# Mutating an antibody Fv against YukD

The target is YukD, a protein of the WXG100 secretion system of Pseudobutyrivibrio xylanivorans.

Target sequence: MKDKMIIEFCWGDSRQDIEVPRSLTCDELIYSLNEGIGLGLDVNNPDSFSFSCDIAKGEIRGEKSLEDVGLMDGAVVRLVE

Starting Fv, numbered sequentially along each chain: VH: QVQLQESGPGLVAPSQSLSITCTVSGFSLTNYAVNWVRQPPGKGLEWLGMINPNGKTFYNSALKSRLSISKDNSKSQVFLKMNSLHTDDTARYYCAREDLVYLAYWGQGTTLTVSS VL: DIVLTQSPASLSASVGETVTITCRASGNVLSILAWYQQKQGKSPQLLVYYASTLEDGVPSRFSGSGSGTQYSLKINSLQPEDFGSYYCQHQYGHPPTFGGGTKLEIK

All structures and mutation effects described here are computed predictions, not measurements.

## The light chain and CDR-H3

Light Y49, in the framework, lies against target E19 and hydrogen-bonds to it, while the backbone of light G93 in CDR-L3 bonds to target Y31. Is light Y49R+G93S a worse binder than the starting design, our first reference?

Yes, it is predicted to bind far worse, and the reference stays. No reliable pose emerges. Arginine might seem a natural partner for glutamate, but the tyrosine's ring or the glycine's backbone freedom may matter more.

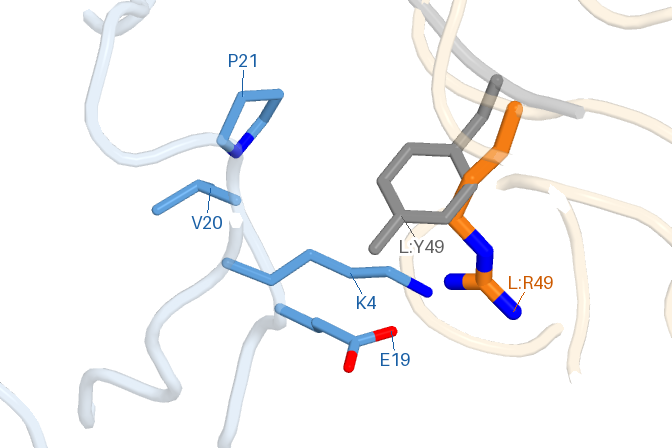
Light Y49R near target K4, E19 and P21, with the old side chain gray, the new one orange and target residues blue. The close-ups each come from a single predicted structure, whose polar contacts are dashed; only those that persist from model to model count as bonds in the text.

Light I32 in CDR-L1 and light Y92 in CDR-L3 both rest against target Y31. Should light I32A+Y92R go into an affinity-maturation round?

No, it seems to undermine predicted binding severely, and the Fv cannot be placed with confidence. Shrinking one side chain and charging the other probably strips nonpolar cover from the target's tyrosine.

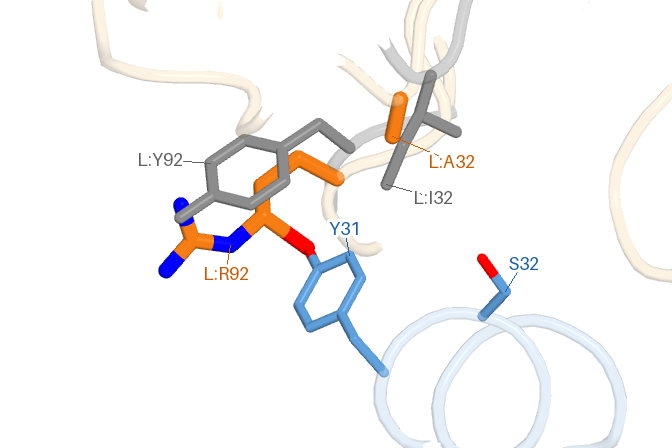
Light I32A+Y92R beside target Y31 and S32.

Heavy V101 in CDR-H3 touches target S32, and light T53 in CDR-L2 touches target K4. Does heavy V101A + light T53N damage binding?

It does; predicted binding suffers greatly, with no dependable structure to inspect. Both mutations replace a compact, beta-branched side chain, so lost close packing is a plausible cause.

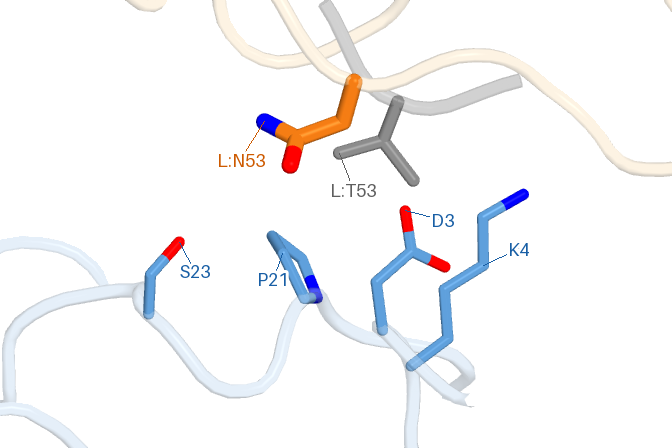
Light T53N near target D3, K4 and P21.

## The heavy loops and CDR-L2

Heavy N31 in CDR-H1 lies against target R15 and hydrogen-bonds to its backbone, while its own backbone bonds to target Q16. Light E55 in CDR-L2 sits near the like-charged target E19. Where does heavy N31I + light E55K land relative to the reference?

Below it in predicted binding. Light K55 forms a salt bridge with target E19, and heavy I31 touches target W11, S14 and Q16, keeping its backbone bond. However, the backbone bonds from heavy T30 to target S14 and heavy L100 to target Q16 disappear. Together with the asparagine's lost bond, this may outweigh the improved charge pairing.

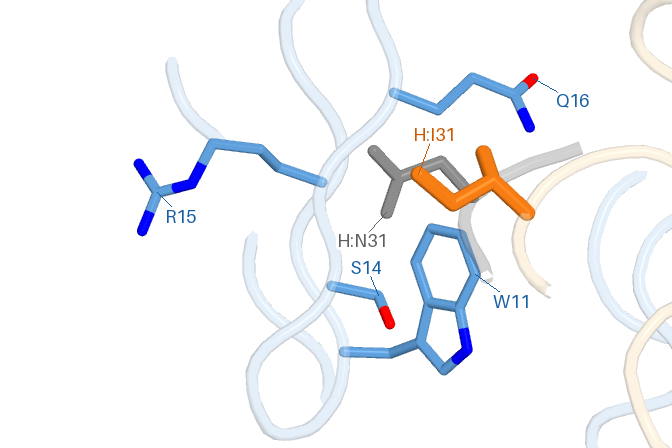
Heavy N31I among target W11, S14, R15 and Q16.

Heavy D99 in CDR-H3 only grazes target Q16. Light Y50 in CDR-L2 covers target P21 and L24 and hydrogen-bonds to target S32. Is the Fv a worse binder after heavy D99Y + light Y50F?

Yes, much worse in the prediction, which gives no trustworthy pose. Phenylalanine lacks tyrosine's hydrogen-bonding hydroxyl, but the added bulk in CDR-H3 could equally be responsible.

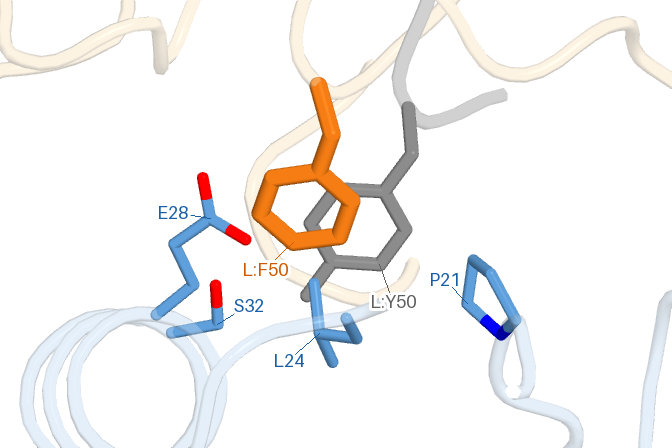
Light Y50F beside target P21, L24 and S32.

In CDR-H2, heavy N52 touches target I37, and heavy P53 touches target W11 and I37. Heavy L100 in CDR-H3 nestles against target I18, S32 and L33, with a backbone bond to Q16. Does heavy N52S+P53R+L100F belong in a maturation round?

No, it is expected to weaken binding sharply, and the modelled placement is uncertain. Arginine may suit the nonpolar patch poorly, and phenylalanine may be too large for the leucine's space.

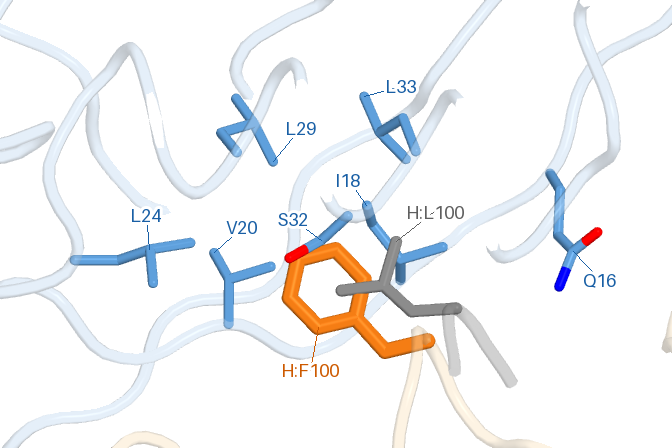
Heavy L100F among target Q16, I18, S32 and L33.

In CDR-H1, heavy Y32 leans on target Q16 and heavy A33 skims target G36. The backbone of light L54 in CDR-L2 bonds to target K4. Does heavy Y32L+A33H + light L54E harm binding?

It does; computed binding falls steeply, and no convincing complex forms. The lost tyrosine ring or crowding by histidine could contribute, though the three mutations cannot be separated.

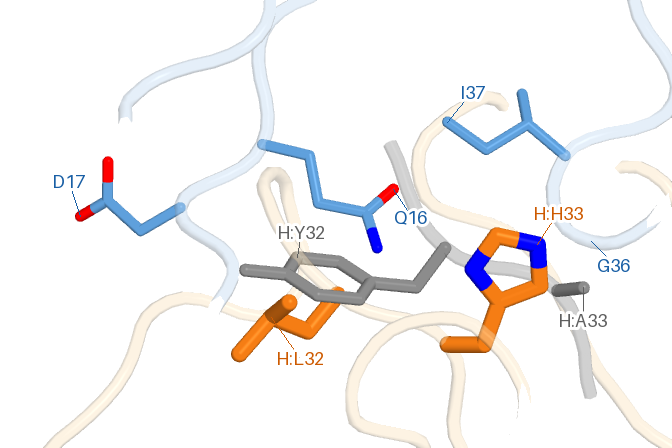
Heavy Y32L+A33H near target Q16, D17, G36 and I37.

The backbone of heavy T30 bonds to target S14, and its CDR-H1 neighbor N31 engages target R15 and Q16. Where does heavy T30F+N31Y stand against the reference?

Far below it, by prediction. Heavy F30 hardly reaches target S14, and heavy Y31 rests on target Q16 without the former hydrogen bonds. Elsewhere, light Y49 switches its hydrogen bond from target E19 to K4, suggesting that the two large rings shift the whole Fv.

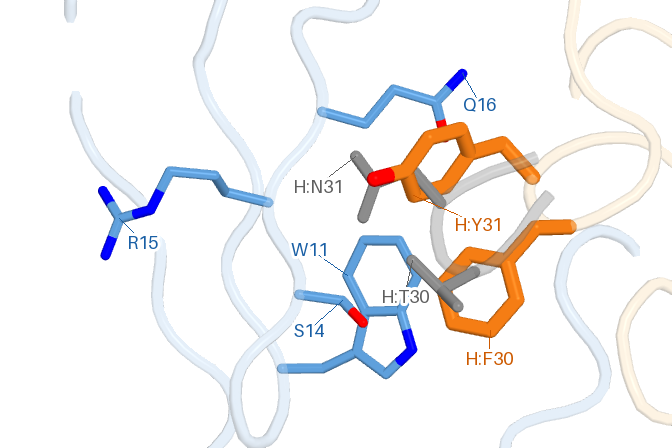
Heavy T30F+N31Y beside target W11, S14, R15 and Q16.

Heavy N31 bonds to target R15 and Q16, and heavy Y32 lies against that same Q16. Is heavy N31D+Y32R a worse binder than the reference?

Yes, it is modelled as far worse. Heavy D31 keeps only the backbone bond to target Q16, which heavy R32 also touches and hydrogen-bonds. Heavy T30, N52 and P53 lose contacts with target S14, I37 and W11 respectively, so the new charges may unsettle both heavy loops.

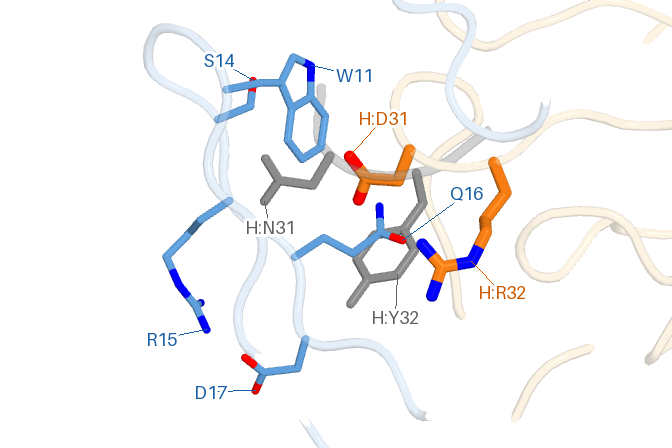
Heavy N31D+Y32R near target S14, R15, Q16 and D17.

Heavy P53 meets target W11 and I37, while heavy L100 fits against target I18, S32 and L33 and bonds to Q16. Should heavy P53L+L100I go forward for maturation?

No, predicted binding drops heavily and the pose is unresolved. Both positions remain nonpolar, which suggests that shape matters: proline's rigid ring, leucine's branching, or both.

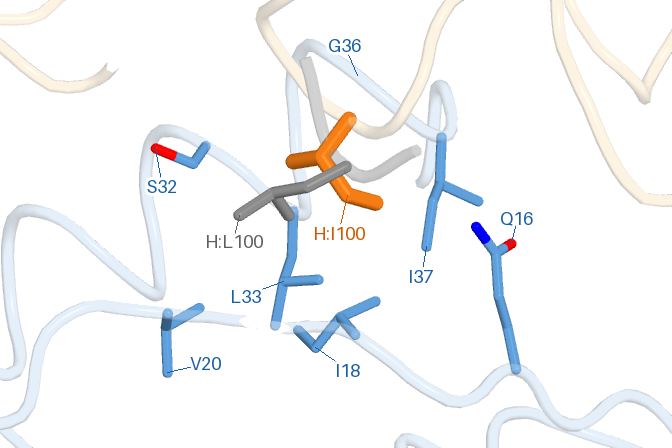
Heavy L100I among target I18, S32, L33 and I37.

## Around the target helix

Light I32 contacts target Y31, which light Q91 in CDR-L3 only brushes. Heavy E98 in CDR-H3 has marginal contact with target Q16 and G36. Does heavy E98Q + light I32F+Q91S damage binding?

It doesn't; predicted binding improves, and this variant becomes the reference. Light F32 spans target E28 and Y31, while heavy Q98 and light S91 remain marginal. Heavy Y32 gains a bond to the backbone of target D17, although light H94 loses one to target E35. The broader ring may cover the helix better, and removing a negative charge may help near target E35, but no mutation is tested alone.

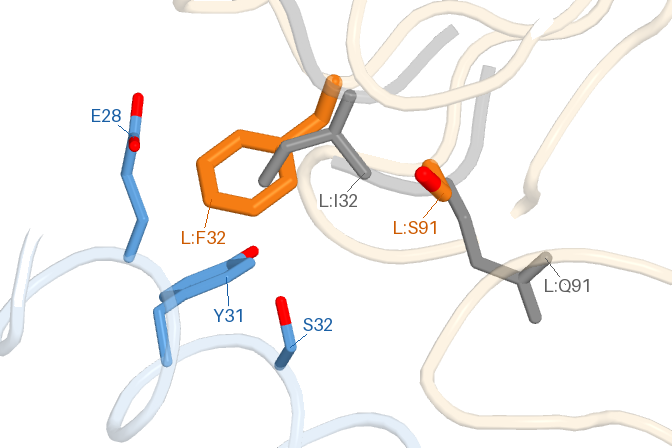
Light I32F+Q91S beside target E28, Y31 and S32.

Light F32 now covers target E28 and Y31, and light Y50 still touches target P21 and L24 and bonds to S32. Where does light F32I+Y50L land relative to the new reference?

Far below it in predicted binding. Light I32 reaches only target Y31, and light L50 keeps the nonpolar contacts but loses the hydrogen bond. The backbone bond of light G93 moves from target Y31 to E35. A looser hold on the helix is the likely cause, consistent with the earlier variant carrying light Y50F.

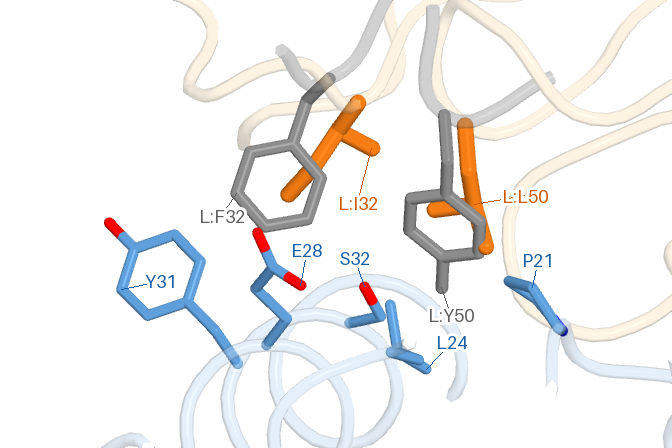
Light F32I+Y50L near target P21, L24, E28, Y31 and S32.

Heavy Y32 touches target Q16 and bonds to the backbone of D17, heavy Q98 grazes target E35 and G36, and light F32 lies over target E28 and Y31. Is the Fv a worse binder after heavy Y32W+Q98E + light F32V?

Yes, it is predicted to be far worse, with no credible pose. The variant removes a hydroxyl, restores a negative charge and shrinks a helix contact, any of which could be costly.

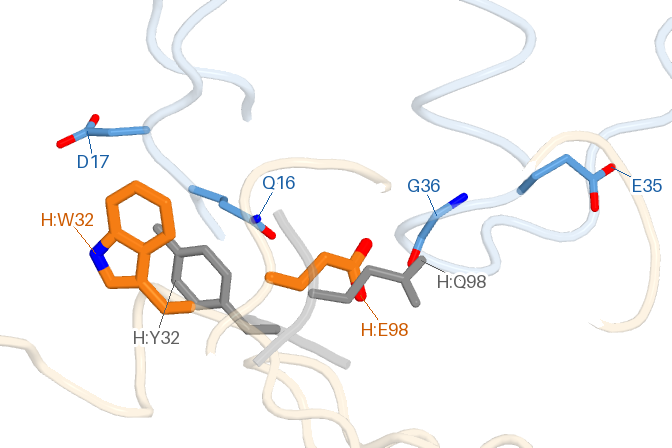
Heavy Y32W+Q98E near target Q16, D17, E35 and G36.

## The target strand and the end of the helix

Heavy Y32 engages target Q16 and D17 on the strand, and heavy L100 sits against target I18, S32 and L33. Should heavy Y32L+L100F enter a maturation round?

No, it appears to undermine modelled binding badly, leaving the placement in doubt. Each mutation has already appeared in another very poor variant, which casts suspicion on both without isolating either.

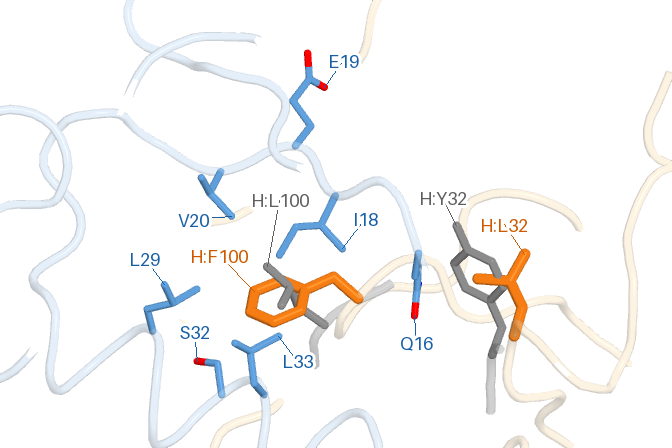
Heavy Y32L+L100F among target Q16, I18, S32 and L33.

Heavy N31 still engages target R15 and Q16, whereas light L33 in CDR-L1 makes no consistent target contact. Does heavy N31G + light L33F hurt binding?

It doesn't; computed binding improves, and both mutations join the reference. Heavy G31 keeps only the backbone bond to target Q16, and light F33 has no lasting contact either. Heavy T30, Y32 and P53 lose contacts with target S14, D17 and W11, so the contacts do not explain the gain. Glycine may let the loop settle as isoleucine, tyrosine and aspartate cannot, or the phenylalanine may support CDR-L1 from within.

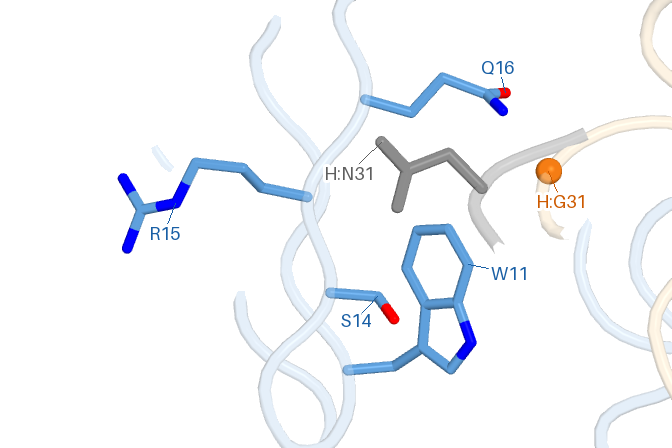
Heavy N31G beside target W11, S14, R15 and Q16.

Heavy N54 in CDR-H2 hydrogen-bonds to the backbone of target G38, just past the helix, and light P96 in CDR-L3 has no stable target contact. Where does heavy N54R + light P96R land relative to the reference?

Above it in predicted binding, so both mutations are kept. Heavy R54 lies along target G38 and L39 and bonds to both backbones, while light R96 forms a salt bridge with target E35. Heavy V101 also reaches that glutamate, and the backbone of light S91 bonds to target Y31. Arginine suits both an acidic side chain and the exposed carbonyls typical of a helix end, so either mutation or both could supply the gain.

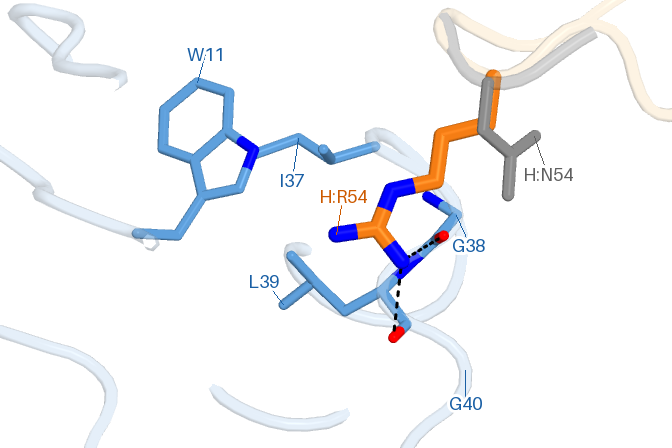
Heavy N54R near target I37, G38, L39 and G40.

## The whole interface

The best design carries heavy N31G+N54R+E98Q and light I32F+L33F+Q91S+P96R. Its interface is confidently modelled, and it is predicted to bind far better than the start.

Its sequence: VH: QVQLQESGPGLVAPSQSLSITCTVSGFSLTGYAVNWVRQPPGKGLEWLGMINPRGKTFYNSALKSRLSISKDNSKSQVFLKMNSLHTDDTARYYCARQDLVYLAYWGQGTTLTVSS VL: DIVLTQSPASLSASVGETVTITCRASGNVLSFFAWYQQKQGKSPQLLVYYASTLEDGVPSRFSGSGSGTQYSLKINSLQPEDFGSYYCQHSYGHPRTFGGGTKLEIK

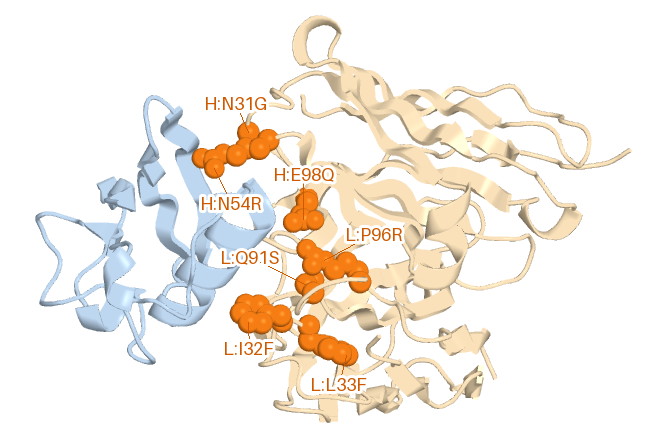
The whole final complex, with the target pale blue, the binder pale orange and side chains that differ from the start as orange spheres.

What does YukD want from a binder? The predictions favor aromatic cover along its helix: light F32 and Y92 against target Y31, and light Y50 over target P21 and L24 with a hydrogen bond to S32. They also favor keeping the compact nonpolar residues heavy P53, L100 and V101, which meet target I37, I18 and S32.

Toward the end of the helix, they favor long, positive donors, with light R96 at target E35 and heavy R54 at the backbone of target G38 and L39, alongside a neutral heavy Q98. At target Q16, the preferred design pairs a backbone bond from heavy G31 with the ring of heavy Y32. Light L54 and D56 hold target K4 through a backbone bond and a salt bridge.

The predictions disfavor variants that put bulky residues at heavy 30 and 31, replace the interface tyrosines, shrink light 32, or reshape heavy P53 and L100. A positive charge near target E19 does not rescue either variant that carries one. Because every variant combines mutations, these preferences are firmer for the combinations than for any single residue.